Antibody Fv edits against a Rothia DUF2218 domain-containing protein

The binder covers a largely helical, positively charged surface of a DUF2218 domain-containing protein from Rothia, along with an adjoining strand and loops. All structures and binding changes here come from a computational model of the interface, and none is measured.

Target sequence, possibly one domain of the protein: MSDYPAPETLHHTSRAVVETSRPQRYVKQMVSHMGRKIPIEQIPGGHRLTFNRDNVFRGYADLLVDDAQDDAARLLLLAYGTDAQNLTAVERALGNHLERFGEREGLKVNFS

Starting Fv: VH: QVQLVQSGAEVKKPGSSVKVSCKASGYTSTTPYIHWVRQAPGQGLEWMGWINTNDGDTQYNEKFKGRVTITADKSTSTAYMELSSLRSEDTAVYYCARSRLDGDYWGQGTTVTVSS VL: DIQMTQSPSSLSASVGDRVTITCKASQNIWSFLAWYQQKPGKAPKSLISSTGYLASGVPSRFSGSGSGTDFTLTISSLQPEDFATYFCQQDYDDPLTFGQGTKVEIK

Predicted structure:
């Protein structure tokens, strides 16, 4: 079933919080586009992407929706990498896609 | 290794339909998207659409204006592309493909010849 | 629709030559560009995804670069097996579109 490490065992991590009135719409767009090349599974609150290149596990990305308050809805991006270089690659994949889809809203994605 | 095996060559008359199959073997593919691309003789590649085999969602190239239908049968790991109202300019090799970060897997191609 | 324009449409080169093929998109596609190799009678084969990431098993003499609208495929030292037609393809937006192809002939 899972041949990959549990996400909590990865030590290179970062997160981005993106405030938007449309978090579920952007998640759908990201899943639809990124899922063409990247395995995606549903997890509580959103989706998990598994980054595997050349049969080497590189990391995860979690796309989570937090809409507990109607006018403070947000999209949480969690990035995980097996090393700093792979973490950066995951961050760039997430950021490039979300900034593309949110271009008209002026979305900017900053990982920390 | 994952392979995509397509159905055999077809000769069709104008106005008829063709349905090409694409079966995944090797059961190691994890991405659900299958694309259909065609190549007329001496021409470049033309994307026809994709299907998400998990939920049946599809996207089509507007050029085909509802003449193309892409379906999938999860129980047989097979996708299908049906092109209706065939014209002579639909003569082409039709490919299925599955994308991955490591590179795409392509079927061997199915030649469809439309002639009176 | 995003138009992809390759140049040159064909070229002849000797074994060992450095070969460069360019691809221009009609609008910004960021880095969402792939390269394919096709030999006569065969299906296309992935070479490069996301501008510069080599597909599995592709020799290191192949490289890709560019961003935005201008992209380049380079073969650093042409080999006899590289005789083929090369296509770029954008995967930024549907419909996915291909360049018209560049035929590489070995002299």
């Amino acid at each position: 079933m899972s041949d990959y490490p549990a996400p909590e065992t990865l030590h290179h991590t970062s997160r981005a919080v993106v405030e938007t009135s449309r978090p579920q719409r952007y998640v759908k767009q990201m899943v639809s586009h990124m899922g063409r090349k990247i395995p995606i599974e549903q997890i509580p609150g959103g989706h998990r992407l598994t980054f595997n290149r050349d049969n080497v596990f590189r990391g995860y990305a979690d796309l989570l929706v937090d809409d507990a308050q109607d006018d403070a809805a947000r999209l949480l991006l969690l990035a995980y990498g097996t090393d700093a270089q792979n973490l950066t690659a995951v961050e760039r994949a997430l950021g490039n896609h979300l900034e593309r889809f949110g271009e008209r809203e002026g979305l900017k994605v900053n990982f920390s | 290794q994952v392979q995509l095996v397509q159905s055999g060559a077809e000769v069709k008359k104008p106005g008829s339909s063709v349905k090409v199959s694409c079966k995944a073997s090797g059961y190691t593919s994890t991405t659900p998207y299958i694309h259909w691309v065609r190549q007329a003789p001496g021409q470049g590649l033309e994307w026809m659409g994709w299907i998400n085999t998990n939920d049946g969602d599809t996207q089509y190239n507007e050029k085909f204006k509802g003449r193309v239908t892409i379906t999938a049968d999860k129980s047989t790991s097979t996708a299908y592309m049906e092109l209706s109202s065939l014209r002579s300019e639909d003569t082409a090799v039709y490919y299925c493909a599955r994308s991955r970060l490591d590179g795409d897997y392509w079927g061997q191609g199915t030649t469809v010849t439309v002639s009176s | 629709d995003i138009q992809m324009t390759q140049s040159p449409s064909s070229l002849s080169a000797s074994v060992g030559d450095r070969v460069t093929i360019t691809c221009k998109a009609s609008q910004n596609i960021w880095s969402f560009l792939a390269w394919y190799q096709q030999k006569p009678g065969k299906a296309p084969k992935s070479l490069i995804s996301s501008t510069g990431y080599l597909a599995s098993g592709v020799p290191s003499r192949f490289s890709g670069s560019g961003s935005g609208t201008d992209f380049t495929l380079t073969i650093s030292s042409l080999q006899p097996e590289d005789f083929a037609t090369y296509f770029c393809q954008q995967d930024y937006d549907d419909p996915l579109t291909f360049g018209q192809g560049t035929k590489v002939e070995i002299k």

Numbering is sequential along each chain, with no antibody scheme applied. Binder residues are marked heavy or light, and unmarked residues belong to the target. The starting Fv is the current lead.

Candidate 1. The edits are heavy W50→L/S99→W/L101→Y. Heavy W50 rests on R36 and heavy S99 on K37, while heavy L101 touches I38 and hydrogen-bonds through its backbone to K37 and R53. In the presence of these edits, predicted binding appears diminished. No reliable pose emerges, so crowding by the new CDR-H3 rings and loss of cover over R36 are only possibilities. The current lead stays.

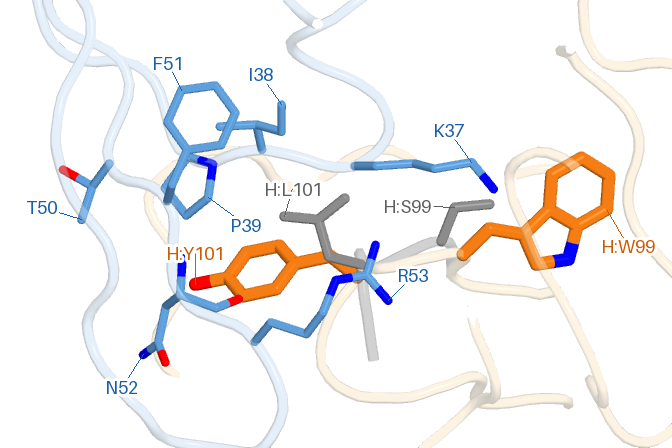
Heavy L101→Y/S99→W laid onto the earlier pose near K37, I38 and R53, with old side chains gray, new ones orange and target residues blue. Only one of the repeated predictions is pictured each time, with dashes for its possible hydrogen bonds; a bond that most other predictions lack is treated as absent in the text.

Candidate 2. The edits are light T51→F/D91→E. Light T51 has no lasting contact, and light D91 forms a salt bridge with K37 and a backbone hydrogen bond to H33. Predicted consequence: greatly strengthened binding. Light F51 lies against K37, I38, A93 and H97, plausibly filling a partly nonpolar patch that threonine leaves open. Light E91 keeps both of the aspartate's interactions, though heavy L101 loses its bond to R53. The pair goes forward as the current lead.

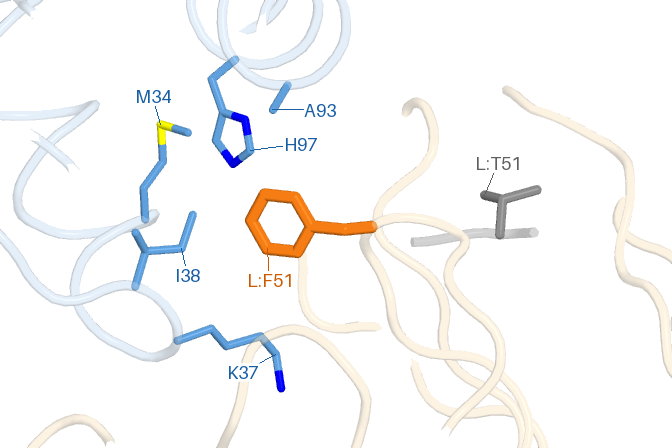
Light T51→F among M34, K37, I38, A93 and H97, with the old binder laid onto the new pose.

Candidate 3. Next come heavy T31→L/S99→Q/R100→H. Heavy T31 lies along R36 to P39 and hydrogen-bonds to the R36 backbone, while heavy S99 and heavy R100 only graze K37. Predicted call: enhances binding. Heavy L31 gives up the hydrogen bond but covers K37, I38 and P39, heavy Q99 reaches K37, and heavy H100 stays marginal. Better packing may help, as may removing a positive charge near K37. All three edits enter the current lead.

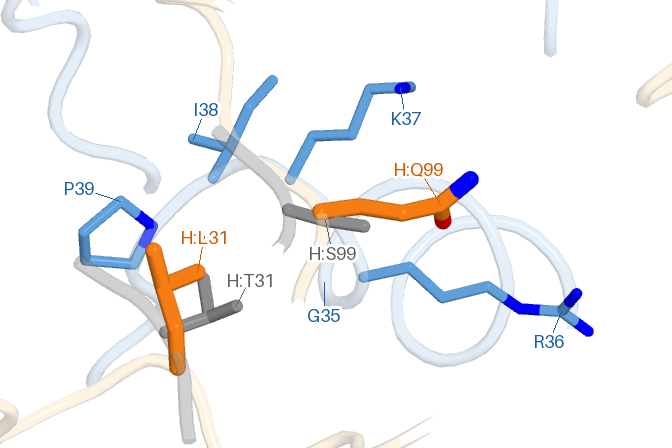
Heavy T31→L/S99→Q beside the target stretch from G35 to P39.

Candidate 4. Light E91→D restores the starting residue at a position that bonds to H33 and K37. Carrying it, the binder is predicted to bind worse than the current lead. Light D91 makes the same contacts, but a salt bridge between heavy D104 and K37 disappears. Glutamate's extra methylene may hold the lysine where both acids can reach it. Light E91 stays.

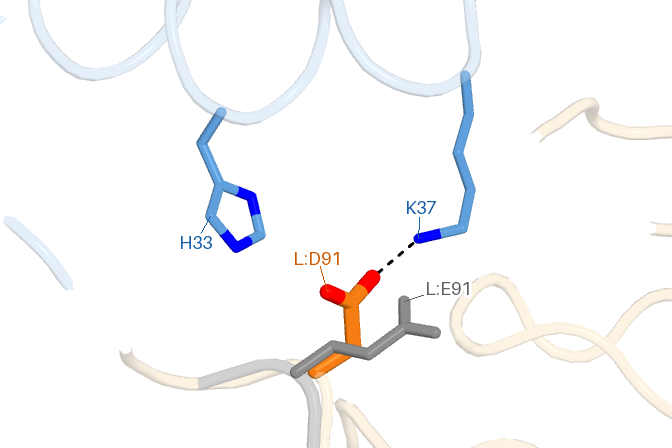
Light E91→D with H33 and K37.

Candidate 5. This combines heavy L101→Y with light Y92→R/D94→S. Heavy L101 touches I38 and F51, light Y92 packs and hydrogen-bonds at R100, and light D94 pairs with R36. With these edits present, predicted binding appears sharply diminished. The pose moves, and although heavy Y101 adds bonds to the K37 and N52 backbones, both new light residues lose hold of the target. Removing an acid and adding an arginine probably suits this basic surface poorly. None is kept.

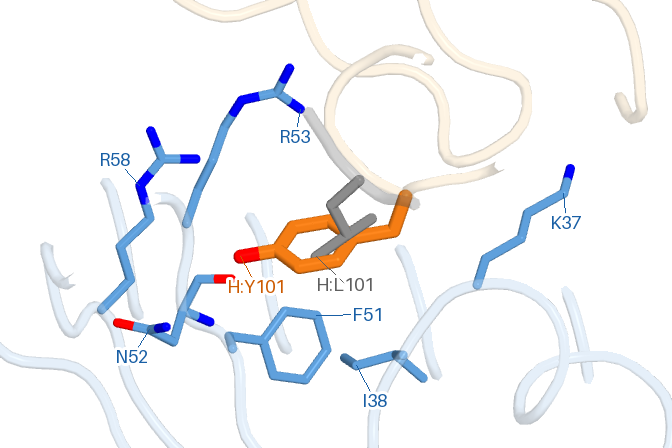
Heavy L101→Y with K37, I38, F51, N52, R53 and R58.

Candidate 6. Here heavy L101→F accompanies light L54→F/S56→I. Heavy L101 sits on I38 and F51, light L54 brushes R53, and light S56 hydrogen-bonds to D54. Modelled consequence: weakened binding. Heavy F101 extends to N52 and R58, light F54 makes a backbone bond to R58, and light I56 meets V56. However, the hydrogen bonds to D54 from light S56 and heavy D102 vanish, as do contacts at G35 and P39. The added bulk may displace more than it supplies, and the current lead stands.

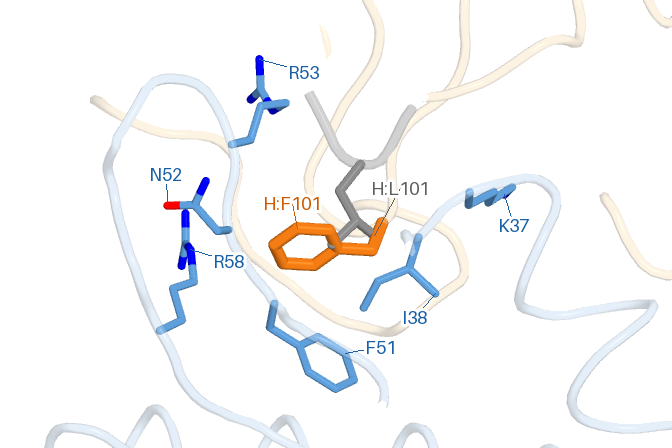
Heavy L101→F near I38, F51, N52 and R58.

Candidate 7. The edits are heavy L31→F/D102→L and light D94→T. Heavy L31 covers K37 to P39, heavy D102 touches R53 and bonds to the D54 backbone, and light D94 pairs with R36. Predicted call: greatly reduces binding. The model finds no dependable pose. Losing two acids that face arginines is a plausible but untested cause. The edits are dropped.

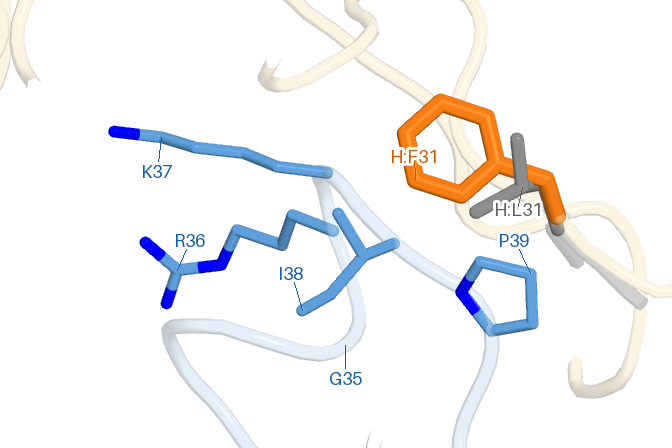
Heavy L31→F beside G35 to P39.

Candidate 8. This one has heavy L31→T/H100→G and light S31→T. Heavy L31 rests on K37 to P39, heavy H100 skims K37 and N52, and light S31 skims N96. The binder carrying them is expected to bind far worse than the current lead. Heavy T31 regains its bond to R36, heavy G100 remains marginal, light T31 loses touch, and heavy T30 leaves P39. These changes hardly explain so large a drop, though glycine may loosen CDR-H3. Nothing carries forward.

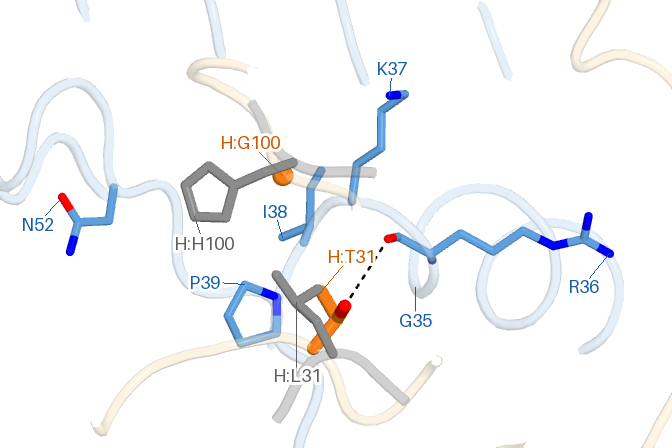
Heavy L31→T/H100→G with G35 to P39 and N52.

Candidate 9. The edits are light S31→V/F51→H/S56→G. Light S31 grazes N96, light F51 lies on M34, K37, I38, A93 and H97, and light S56 bonds to D54. In their presence, computed binding appears much diminished. Light H51 abandons its patch to hydrogen-bond with N96, which light V31 also touches. Light G56 cannot keep the bond to D54, and the bridge from heavy D104 to K37 goes too. Lost nonpolar packing is a likely contributor. The current lead is unchanged.

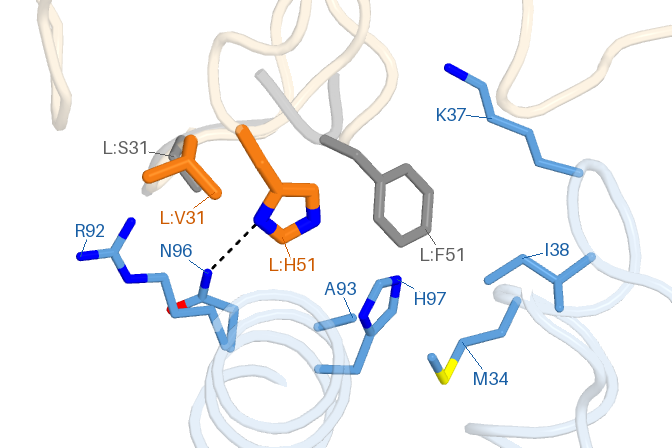
Light F51→H/S31→V near M34, K37, I38, A93, N96 and H97.

Candidate 10. Heavy Y33→N/D102→H joins light S56→N. Heavy Y33 covers G35 and R36, heavy D102 meets R53 and the D54 backbone, and light S56 bonds to D54. Predicted consequence: severely weakened binding. With no credible pose, the new contacts are unknown. Asparagine may be too small to replace the tyrosine ring, but the edits cannot be separated, and all are set aside.

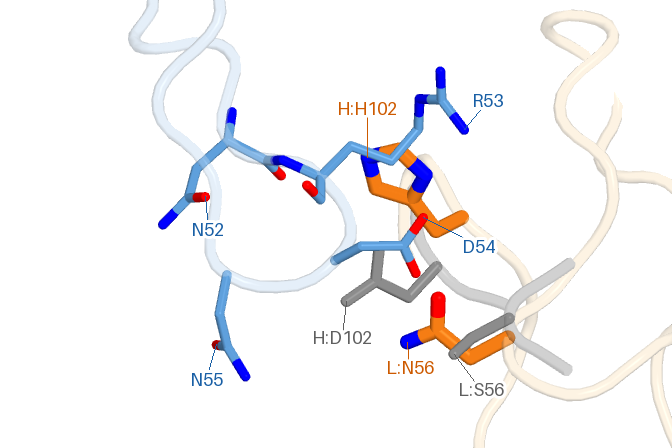
Heavy D102→H and light S56→N laid onto the earlier pose beside N52 to N55.

Candidate 11. Heavy Y33→P/D102→Y replaces the ring over G35 and R36 and the acid beside R53 and D54. Predicted call: strongly reduces binding. Again the model settles on no pose, and the current lead stays. Every replacement of heavy D102 so far ends this way, suggesting that it is useful despite the like charge of D54, although other edits always accompany it.

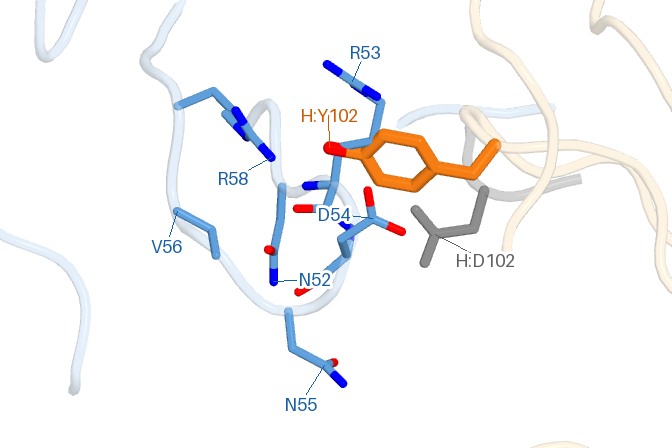
Heavy D102→Y laid onto the earlier pose near R53, D54 and R58.

Candidate 12. The edits are heavy T30→D and light Y53→S/Y92→L. Heavy T30 touches P39, light Y53 leans on R53, and light Y92 packs and bonds at R100. Carrying these, the binder is predicted to bind much like the current lead. Heavy D30 still touches P39, light S53 hydrogen-bonds to R53, and light L92 packs against R100 with its backbone now bonded to H33. Each finds a substitute contact, so these sites may be tolerant, or gains and losses may cancel. The edits are not adopted.

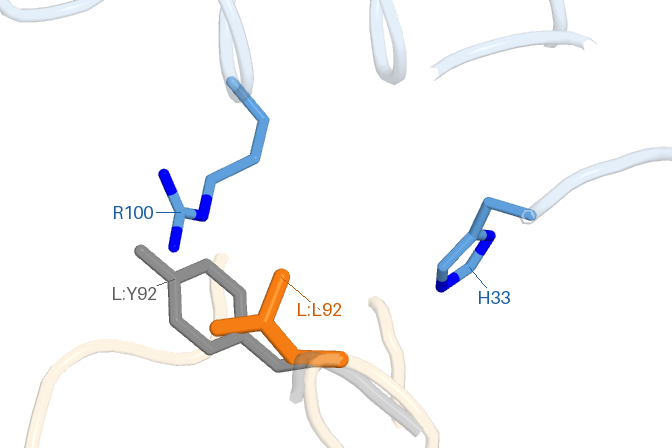
Light Y92→L with H33 and R100.

Candidate 13. Heavy L31→T/Q99→S reverts two residues that rest on K37 to P39, leaving heavy H100 in place. With this pair present, predicted binding appears diminished. Heavy T31 recovers its bond to R36, heavy S99 hardly reaches the target, and light F51 slips off M34. At least one of the longer side chains therefore seems to contribute, probably through packing, and both stay.

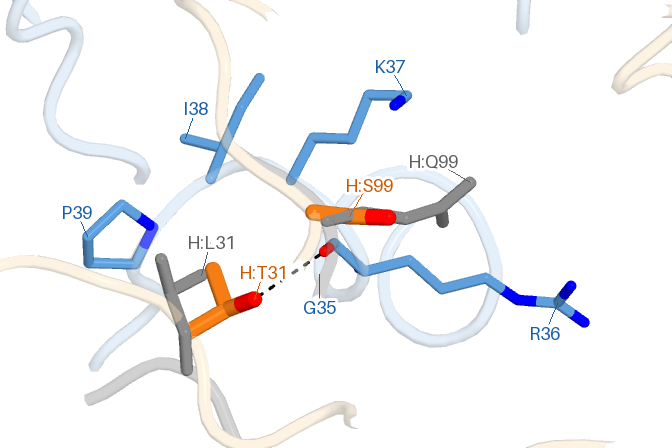
Heavy L31→T/Q99→S along G35 to P39.

Candidate 14. Light S31→G removes a side chain that only brushes N96. Computed consequence: weakened binding. The glycine makes no lasting contact, light F51 trades M34 and K37 for N96, and heavy D104 loses its bridge to K37. The serine may work indirectly by keeping neighbouring loops in position, and it is retained.

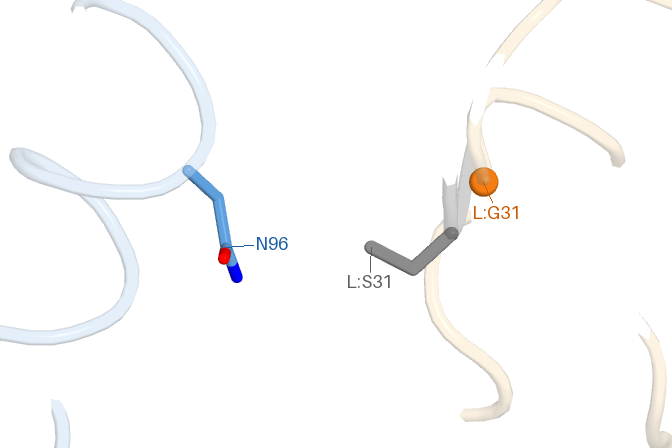
Light S31→G beside N96.

Candidate 15. Light W30→R changes a ring that lies against E103. Predicted call: enhances binding. Light R30 forms a salt bridge with E103, hydrogen-bonds to the E99 backbone and packs along E99 and R100, while light Y92 gains a bond to E103. This edge of the site is acidic, which likely explains why a positive charge suits it. The candidate becomes the current lead.

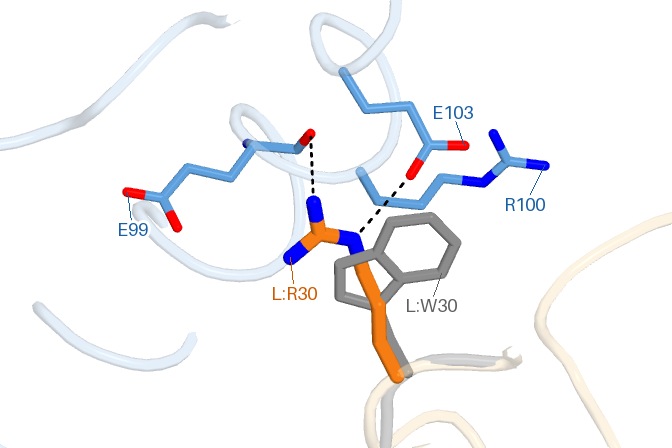
Light W30→R with E99, R100 and E103.

Candidate 16. Heavy L31→I alters the branching of the side chain over K37, I38 and P39. The binder carrying it is expected to bind about as well as the current lead. Heavy I31 keeps those contacts and adds R36, so either aliphatic shape seems adequate. Leucine stays.

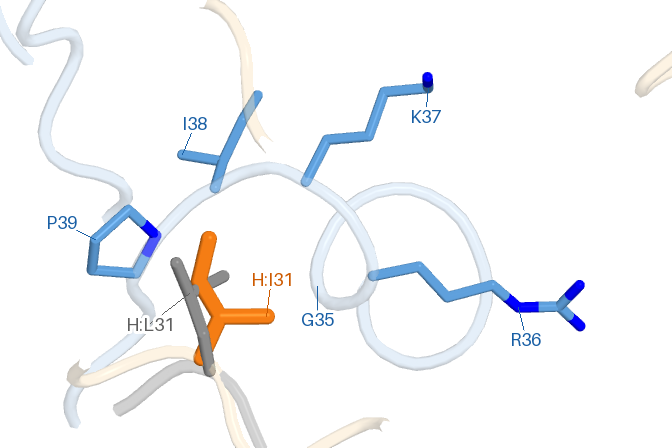
Heavy L31→I against G35 to P39.

Candidate 17. Light D93→E lengthens the acid paired with R100. In its presence, predicted binding appears essentially unaffected. The salt bridge persists, and light R30 gains one with E99 to no evident benefit. The flexible R100 can probably accommodate either length. Aspartate stays.

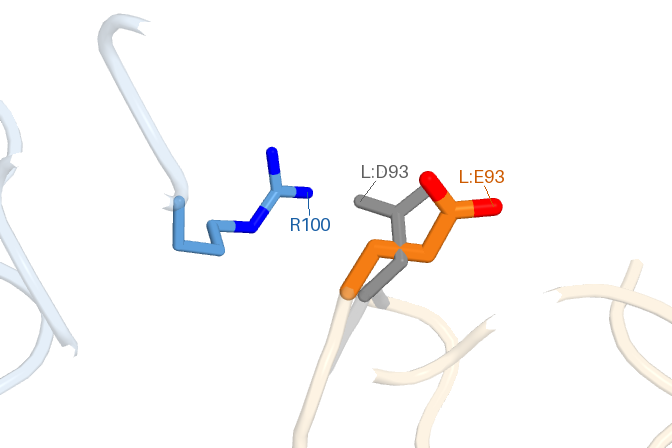
Light D93→E with R100.

The best design overall is candidate 15, carrying heavy T31→L/S99→Q/R100→H and light W30→R/T51→F/D91→E. Its interface is modelled with confidence, and it is predicted to bind far better than the starting Fv.

Final Fv: VH: QVQLVQSGAEVKKPGSSVKVSCKASGYTSTLPYIHWVRQAPGQGLEWMGWINTNDGDTQYNEKFKGRVTITADKSTSTAYMELSSLRSEDTAVYYCARQHLDGDYWGQGTTVTVSS VL: DIQMTQSPSSLSASVGDRVTITCKASQNIRSFLAWYQQKPGKAPKSLISSFGYLASGVPSRFSGSGSGTDFTLTISSLQPEDFATYFCQQEYDDPLTFGQGTKVEIK

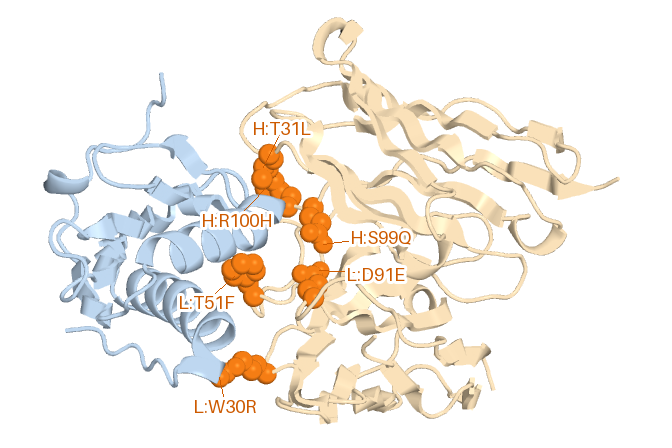
The final complex, with the target pale blue, the binder pale orange and side chains that differ from the start as orange spheres.

The predictions favor a binder that surrounds K37 with acids and packing. Glutamate is preferred to aspartate at light 91, with heavy D104 as a second partner. Phenylalanine at light 51 covers the patch formed by K37, I38, A93 and H97, while leucine or isoleucine at heavy 31 and glutamine at heavy 99 pack along the K37 stretch. They also favor matching charge locally, with arginine at light 30 for E103, either acid at light 93 for R100, and aspartate at light 94 for R36. Light S31 is worth keeping despite its faint contact.

The evidence on what to avoid comes mostly from combined edits and is less certain. It argues against replacing heavy Y33 or heavy D102, putting an aromatic ring at heavy 101, removing the acid at light 94, making light 51 polar, or giving up the hydrogen bond from light S56 to D54.